Scientist: A leucine near the N terminus of our target, a DUF4157 domain-containing protein from Gammaproteobacteria, lies against both the framework and CDR3 of the starting nanobody.

The target is: MLEQIENWIDSTNLKYSSQKVSCDKFSNEFDGFYPTEFLKNAYYVVVDQIPKPDFVGLREMGLGDFVDMDAAGITYKNTYYILPHVATNLRVHFHELVHVAQ

The nanobody, numbered sequentially, starts as: DVQLVESGGGLVQPGGSLRLSCAASGDISSINSMGWYRQAPGKQRELVATINSGGITKYADSVKGRFTISRDNAKNTVYLQMNSLRPEDTAVYYCNALLGSDYVGIRFYWGQGTLVTVSS

A model of the two together, with the target as the first chain:
Amino acid sequence: MLEQIENWIDSTNLKYSSQKVSCDKFSNEFDGFYPTEFLKNAYYVVVDQIPKPDFVGLREMGLGDFVDMDAAGITYKNTYYILPHVATNLRVHFHELVHVAQ
Amino acid sequence: DVQLVESGGGLVQPGGSLRLSCAASGDISSINSMGWYRQAPGKQRELVATINSGGITKYADSVKGRFTISRDNAKNTVYLQMNSLRPEDTAVYYCNALLGSDYVGIRFYWGQGTLVTVSS
């Protein structure tokens, strides 16, 4: 099960690789909070629907609420996915980058 | 981040019992489930038992009726009671925590492992 989740995350980030936007664009806005090298290796994708896994067993592991929630953004490793209506909000990008750094 | 610390492993005779503990600390409010996996020499890590935030448990067929997973929410600790131990239960036992939430996504963390040896 955990290997399936890891593989799904990697496949999802690969699926969107041509749509990724480097967070390097935030270097001036986030100066003093995130190192430039970190921002160069962080990415976001603006999507109409937040990608979430939906394979058997997720609900038994306690991820039912996560799968069912209406998320405006989700972070998978070094890439975060956000809906268009929050994509211009600098505070949202700042917050998601905390999760990339974790 | 979440830190997991296992304890309770050791040497035990066949038919004996051990109780493993896994204490979680850090950003534990988002934990959706915790569980135990084990890895015997030369084998892949396999699921032993899980417990979700609602108290629903799952067990590997090989341990059903012998092992019991439980959770103390006040202590953020998960226990594995292992009874009627057999030599084939010999393995390093790893604690795991699975997290899923808005903006955080899906994360999982592993403990360092605790060795259980069942030998006469």
């Amino acid at each position: 099960m955990l290997e399936q989740i890891e593989n799904w995350i990697d496949s999802t980030n690969l699926k969107y690789s041509s749509q990724k936007v480097s967070c390097d664009k935030f270097s001036n806005e986030f100066d003093g909070f995130y190192p430039t090298e970190f921002l160069k290796n962080a990415y976001y994708v603006v999507v109409d629907q937040i990608p979430k896994p939906d394979f058997v067993g997720l609900r038994e592991m306690g991820l039912g609420d996560f799968v069912d929630m209406d998320a405006a953004g989700i972070t998978y490793k070094n890439t975060y996915y956000i809906l268009p209506h929050v994509a211009t909000n600098l505070r949202v990008h700042f917050h998601e980058l905390v999760h990339v750094a974790q | 981040d979440v830190q997991l610390v296992e304890s309770g492993g050791g040497l035990v005779q066949p038919g004996g019992s051990l109780r493993l503990s896994c204490a979680a600390s850090g950003d534990i409010s988002s934990i959706n489930s915790m569980g135990w996996y084990r890895q015997a020499p030369g084998k892949q890590r396999e699921l032993v038992a899980t417990i979700n935030s609602g108290g629903i448990t799952k067990y590997a067929d090989s341990v059903k009726g012998r092992f019991t997973i439980s959770r103390d929410n006040a202590k953020n600790t998960v226990y594995l009671q292992m009874n009627s131990l057999r030599p084939e239960d010999t393995a390093v036992y790893y604690c795991n925590a699975l997290l899923g939430s808005d903006y955080v996504g899906i994360r999982f963390y592993w403990g360092q492992g605790t060795l259980v040896t069942v030998s006469s």

Colleague: That leucine is L2. All structures and binding outcomes here are computed, not measured.

Scientist: What does Y to W at position 103 of the binder's CDR3 do?

Colleague: Predicted affinity rises, so this variant becomes the incumbent. Both residues make backbone hydrogen bonds with the target's G73 and T75 strand and touch A72, G73 and E96. Tryptophan trades contact with H95 for V92, a nonpolar partner that may suit its larger ring.

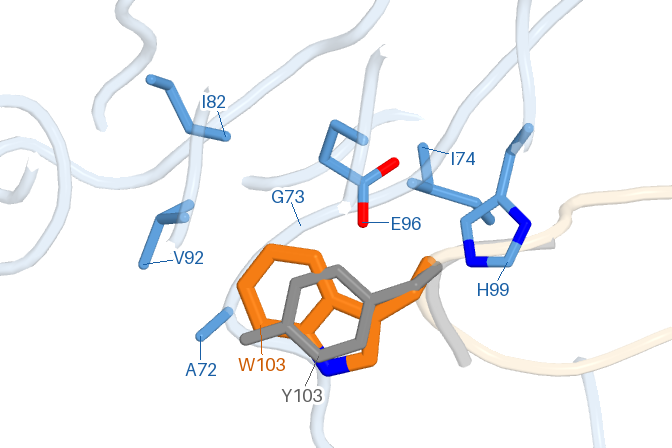
Y to W at position 103 near target G73, V92 and E96, with the old side chain gray, the new orange and target residues blue, as in every close-up. Here and below, any dashes link polar atoms that lie close in one sampled model; the discussion ignores those that don't recur across predictions.

Scientist: And T to V at position 50 in CDR2, with N to F at position 96 in CDR3?

Colleague: The pair comes out ahead in the prediction and is kept. T50 has no stable contact and N96 only grazes the target's L2, whereas V50 meets M61 and F96 meets both. The binder's Y37 also gains a hydrogen bond to L2's backbone. Covering these greasy residues probably helps, though neither mutation is isolated.

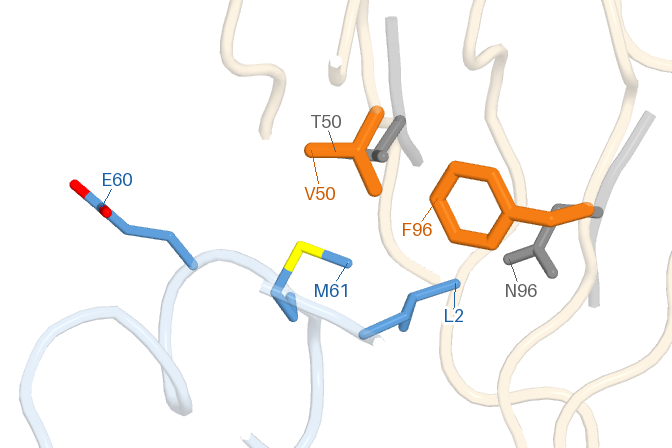
T to V at position 50 and N to F at position 96, beside target L2 and M61.

Scientist: What about G to T at position 100 with R to N at position 107, both in CDR3?

Colleague: Predicted affinity falls sharply, with no reliable binding arrangement. G100 skims the target's L63 and F66, while R107 hydrogen-bonds to the backbone of target H99 and Q102. Asparagine may be too short, threonine too bulky, or both.

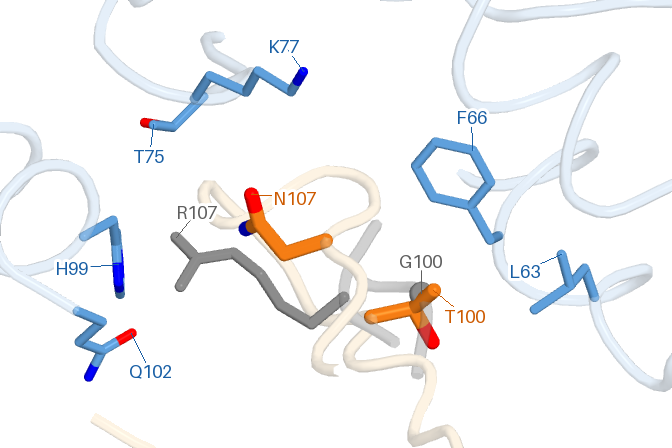
G to T at position 100 and R to N at position 107, with target L63, F66, H99 and Q102.

Scientist: How does F to H at position 108 in CDR3 fare?

Colleague: It scores far below the incumbent and cannot be placed confidently. F108 rests against the target's helical L2, I5 and E6, where a smaller, more polar ring presumably covers the nonpolar side chains poorly.

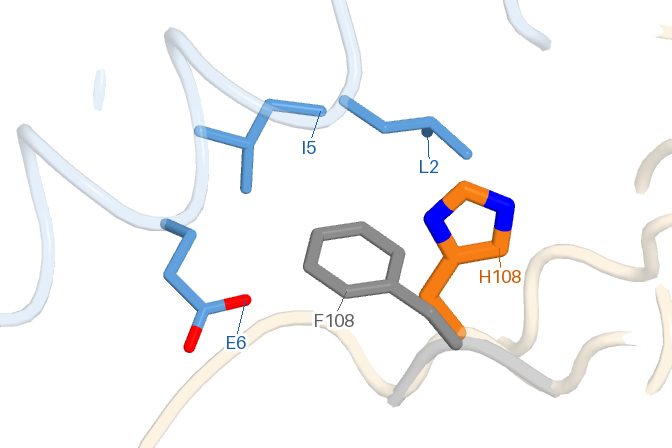
F to H at position 108, overlaid on the earlier pose beside target L2, I5 and E6.

Scientist: Suppose we take W to Y at position 103?

Colleague: Predicted affinity is much lower, and the docking becomes uncertain. This again favors tryptophan against the target's V92. But tyrosine pairs with the same strand in the starting design, so the contacts don't explain a drop this large.

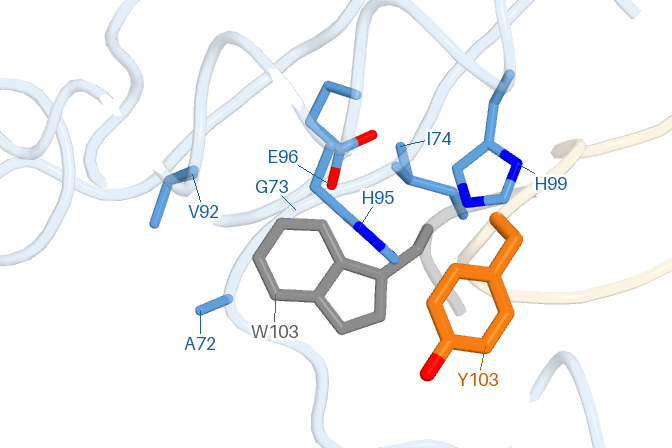
W to Y at position 103, near target G73, V92, H95 and E96.

Scientist: And F to R at position 108?

Colleague: That is predicted to diminish binding greatly, leaving no trustworthy pose. Arginine could in principle pair with the target's E6, but as with histidine, losing a hydrophobic ring against L2 and I5 seems to matter more.

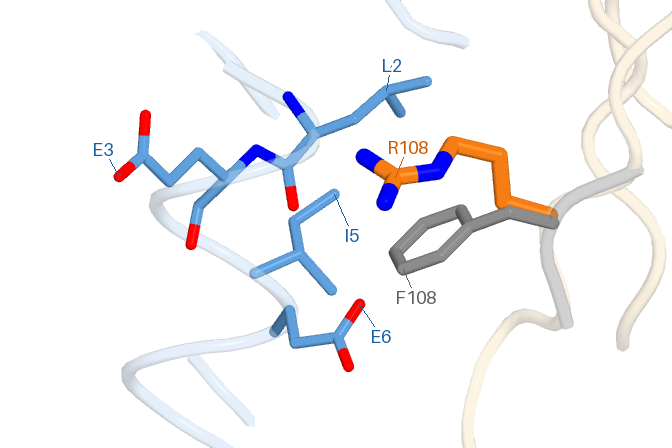
F to R at position 108, overlaid on the earlier pose beside target L2, I5 and E6.

Scientist: What of L to I at position 98 and V to T at position 104, in CDR3?

Colleague: Together they come out far behind in the prediction, without a dependable pose. L98 nestles against the target's L2, M61 and L63, and V104 against H99. Isoleucine branches closer to the backbone and threonine adds a hydroxyl, so either could spoil a close fit.

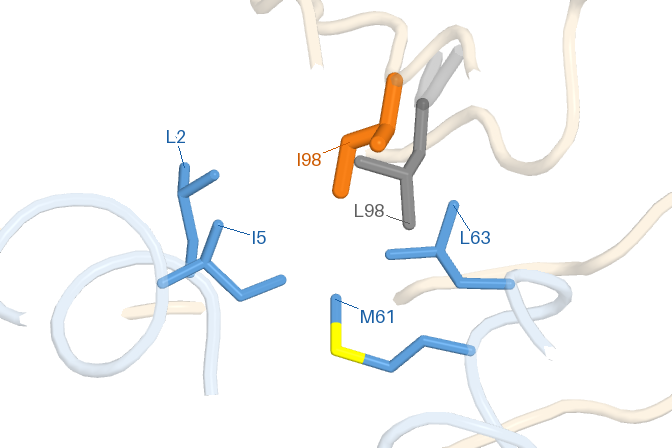
L to I at position 98, among target L2, I5, M61 and L63.

Scientist: How about N to T at position 52 in CDR2, plus D to Q at position 102 in CDR3?

Colleague: Predicted affinity is higher, and both mutations enter the incumbent. N52 only brushes the target's R59 and G62, while T52 sits against G62. The binder's Q102 keeps aspartate's contacts with M69 and A71 and adds a hydrogen bond to A72's backbone, plausibly because its longer amide can donate one. Either mutation could account for the gain.

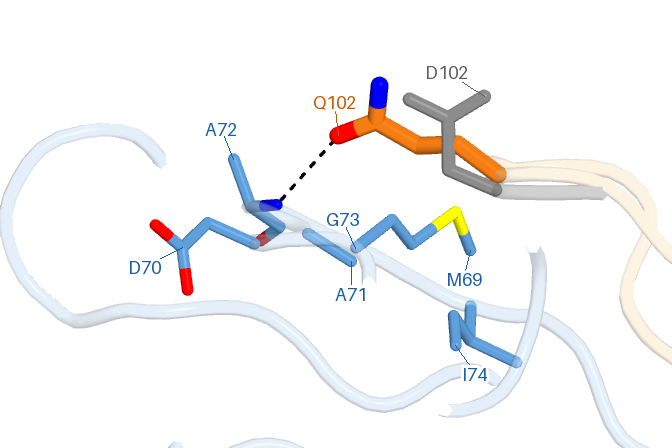
D to Q at position 102, beside target M69, A71 and A72.

Scientist: What happens with K to N at position 58 in CDR2?

Colleague: Predicted affinity is about level, so the incumbent stays. Lysine forms a salt bridge with the target's E60, which asparagine scarcely reaches, and the binder's N32 stops resting on G62. The salt bridge appears dispensable.

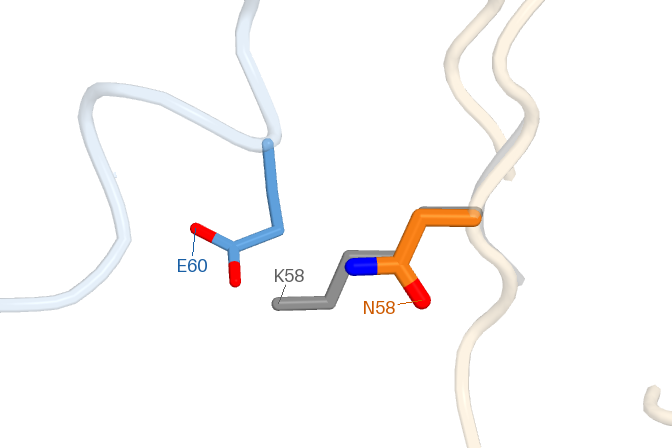
K to N at position 58, next to target E60.

Scientist: And K to N at position 58 combined with F to H at position 108?

Colleague: This variant scores far below the incumbent. N58 touches the target's E60 without a salt bridge, and H108 keeps L2 and E6 but loses I5. Elsewhere, CDR3 gains contacts with H95, H99 and L63 but loses its hold on A72 and its backbone bond to G73. Given each mutation's result alone, histidine is the likely cause.

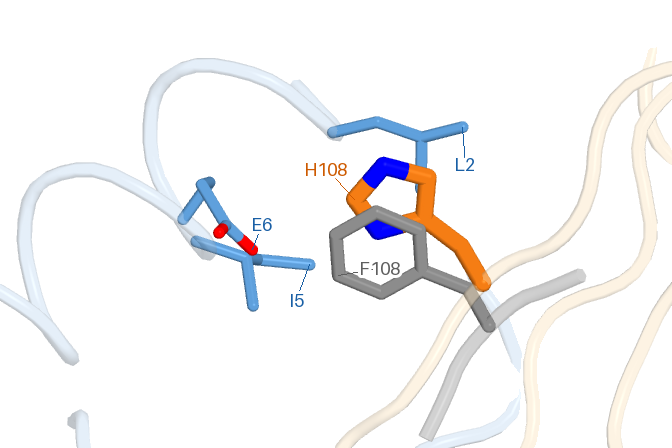
F to H at position 108, with target L2, I5 and E6.

Scientist: What about M to T at position 34 in CDR1, with K to N at position 58?

Colleague: They roughly tie with the incumbent in the prediction and are not kept. Neither residue at position 34 steadily contacts the target. N58 hydrogen-bonds to the target's E60 backbone in place of the salt bridge, and the binder's N32 again slips off G62.

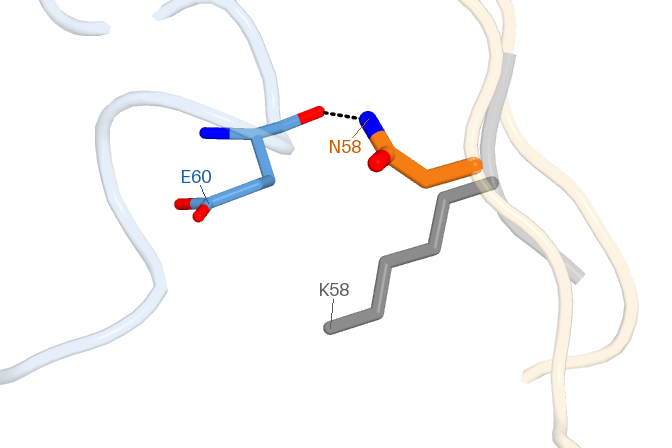
K to N at position 58, facing target E60.

Scientist: How does T to Y at position 52 do?

Colleague: Predicted affinity falls steeply, and no convincing pose emerges. Threonine lies against the target's G62, which has no side chain, so this close approach to the backbone may leave no room for a ring.

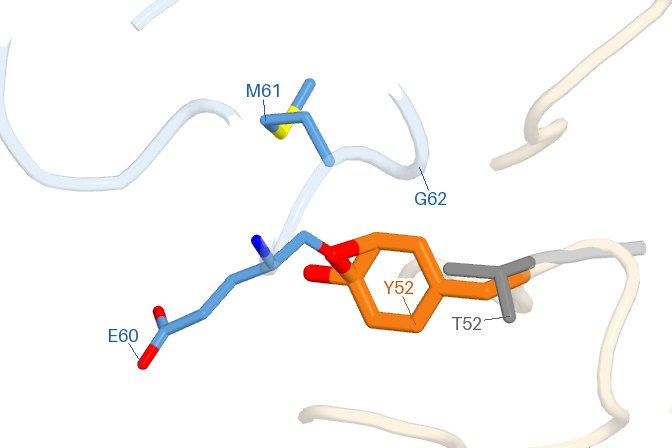
T to Y at position 52, near target E60, M61 and G62.

Scientist: And S to N at position 101 with V to I at position 104, both in CDR3?

Colleague: They come out behind in the prediction. N101 grazes the target's F66 and M69 just as serine does, but I104 only skims T75, H99 and Q102, losing valine's firmer contact with H99. The binder's W103 now engages H99 but leaves A72, and its Q102 loses A71 and the A72 hydrogen bond. Either larger side chain may be nudging the loop.

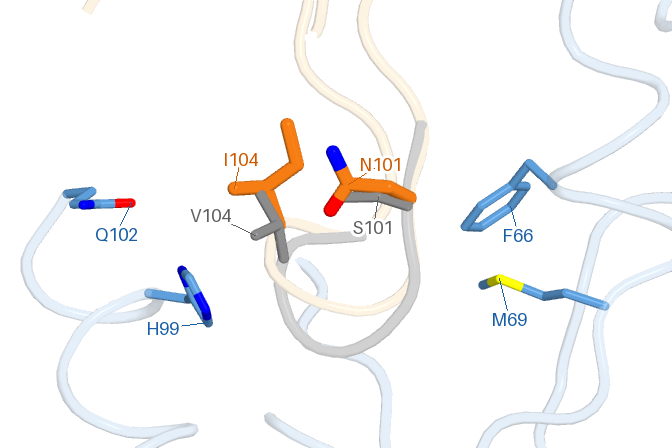
S to N at position 101 and V to I at position 104, with target F66, M69 and H99.

Scientist: What does G to S at position 105 in CDR3 do?

Colleague: Predicted affinity is far lower, with no credible placement. G105 lightly touches the target's F66, I74, T75 and Y76. Even serine may crowd that spot, or the loop may need a backbone shape that glycine allows.

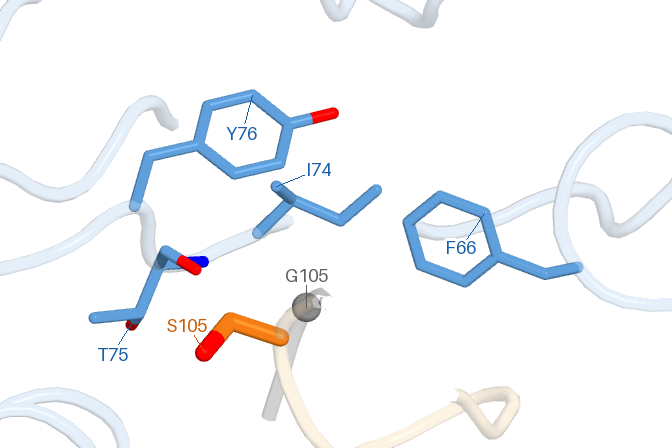
G to S at position 105, near target F66, I74, T75 and Y76.

Scientist: And T to I at position 52 with G to L at position 105?

Colleague: The pair is predicted to diminish binding severely, again without a settled pose. Both add bulk, by the target's G62 and its strand respectively. The serine result suggests losing glycine could suffice, leaving isoleucine's effect unknown.

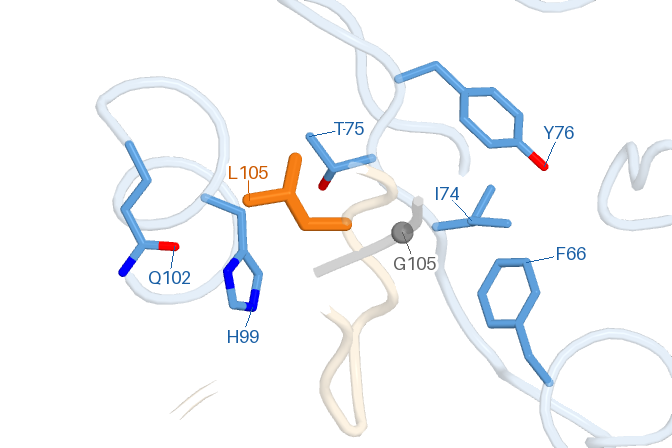
G to L at position 105, near target F66, I74, T75 and Y76.

Scientist: What about Q to F at position 102?

Colleague: It scores far below the incumbent. Phenylalanine still touches the target's M69 and A71 but cannot hydrogen-bond to A72, and the binder's I106 loses Y76. Aspartate also lacks that bond, so the ring's bulk may contribute too.

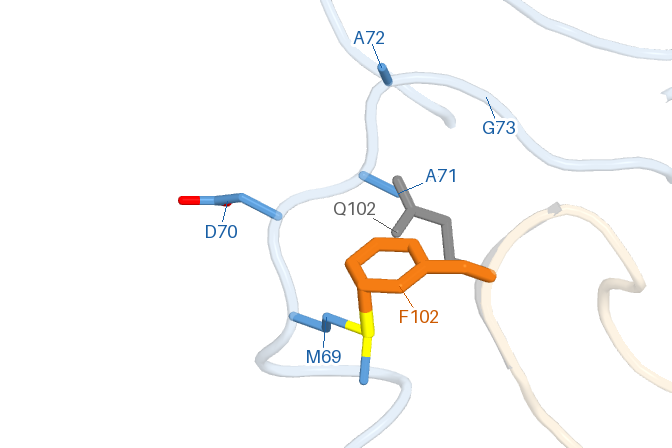
Q to F at position 102, beside target M69, A71 and A72.

Scientist: Which design is best overall?

Colleague: The incumbent carrying V50, T52, F96, Q102 and W103. Its predicted affinity is far higher than the start's, with moderate confidence in the modelled interface.

Its sequence is: DVQLVESGGGLVQPGGSLRLSCAASGDISSINSMGWYRQAPGKQRELVAVITSGGITKYADSVKGRFTISRDNAKNTVYLQMNSLRPEDTAVYYCFALLGSQWVGIRFYWGQGTLVTVSS

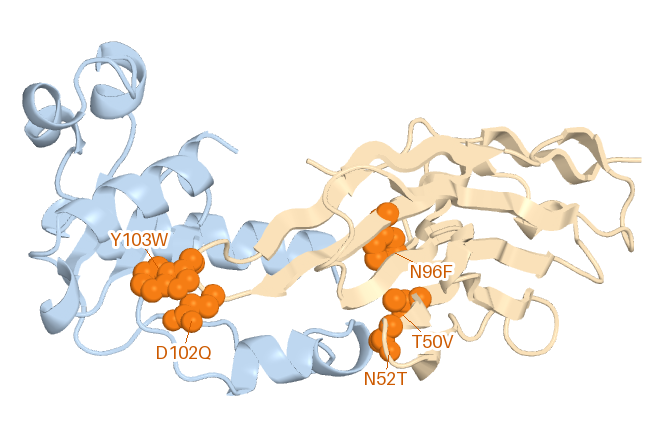
The final complex, with the target pale blue, the binder pale orange and side chains that differ from the start as orange spheres.

Scientist: So what does this target want from a binder?

Colleague: The predictions favor hydrophobic cover over its L2, I5, M61 and L63, supplied by the binder's V50, F96, L98, I106 and especially F108. They favor tryptophan at position 103, pairing with the target's strand and reaching V92, and glycine at 105. Paired mutations more tentatively support compact threonine at 52, hydrogen-bonding glutamine at 102, valine at 104 and arginine at 107. Positions 34 and 58 look tolerant. The predictions argue against polar replacements at 108, aromatic rings at 52 or 102, and any added side chain at 105.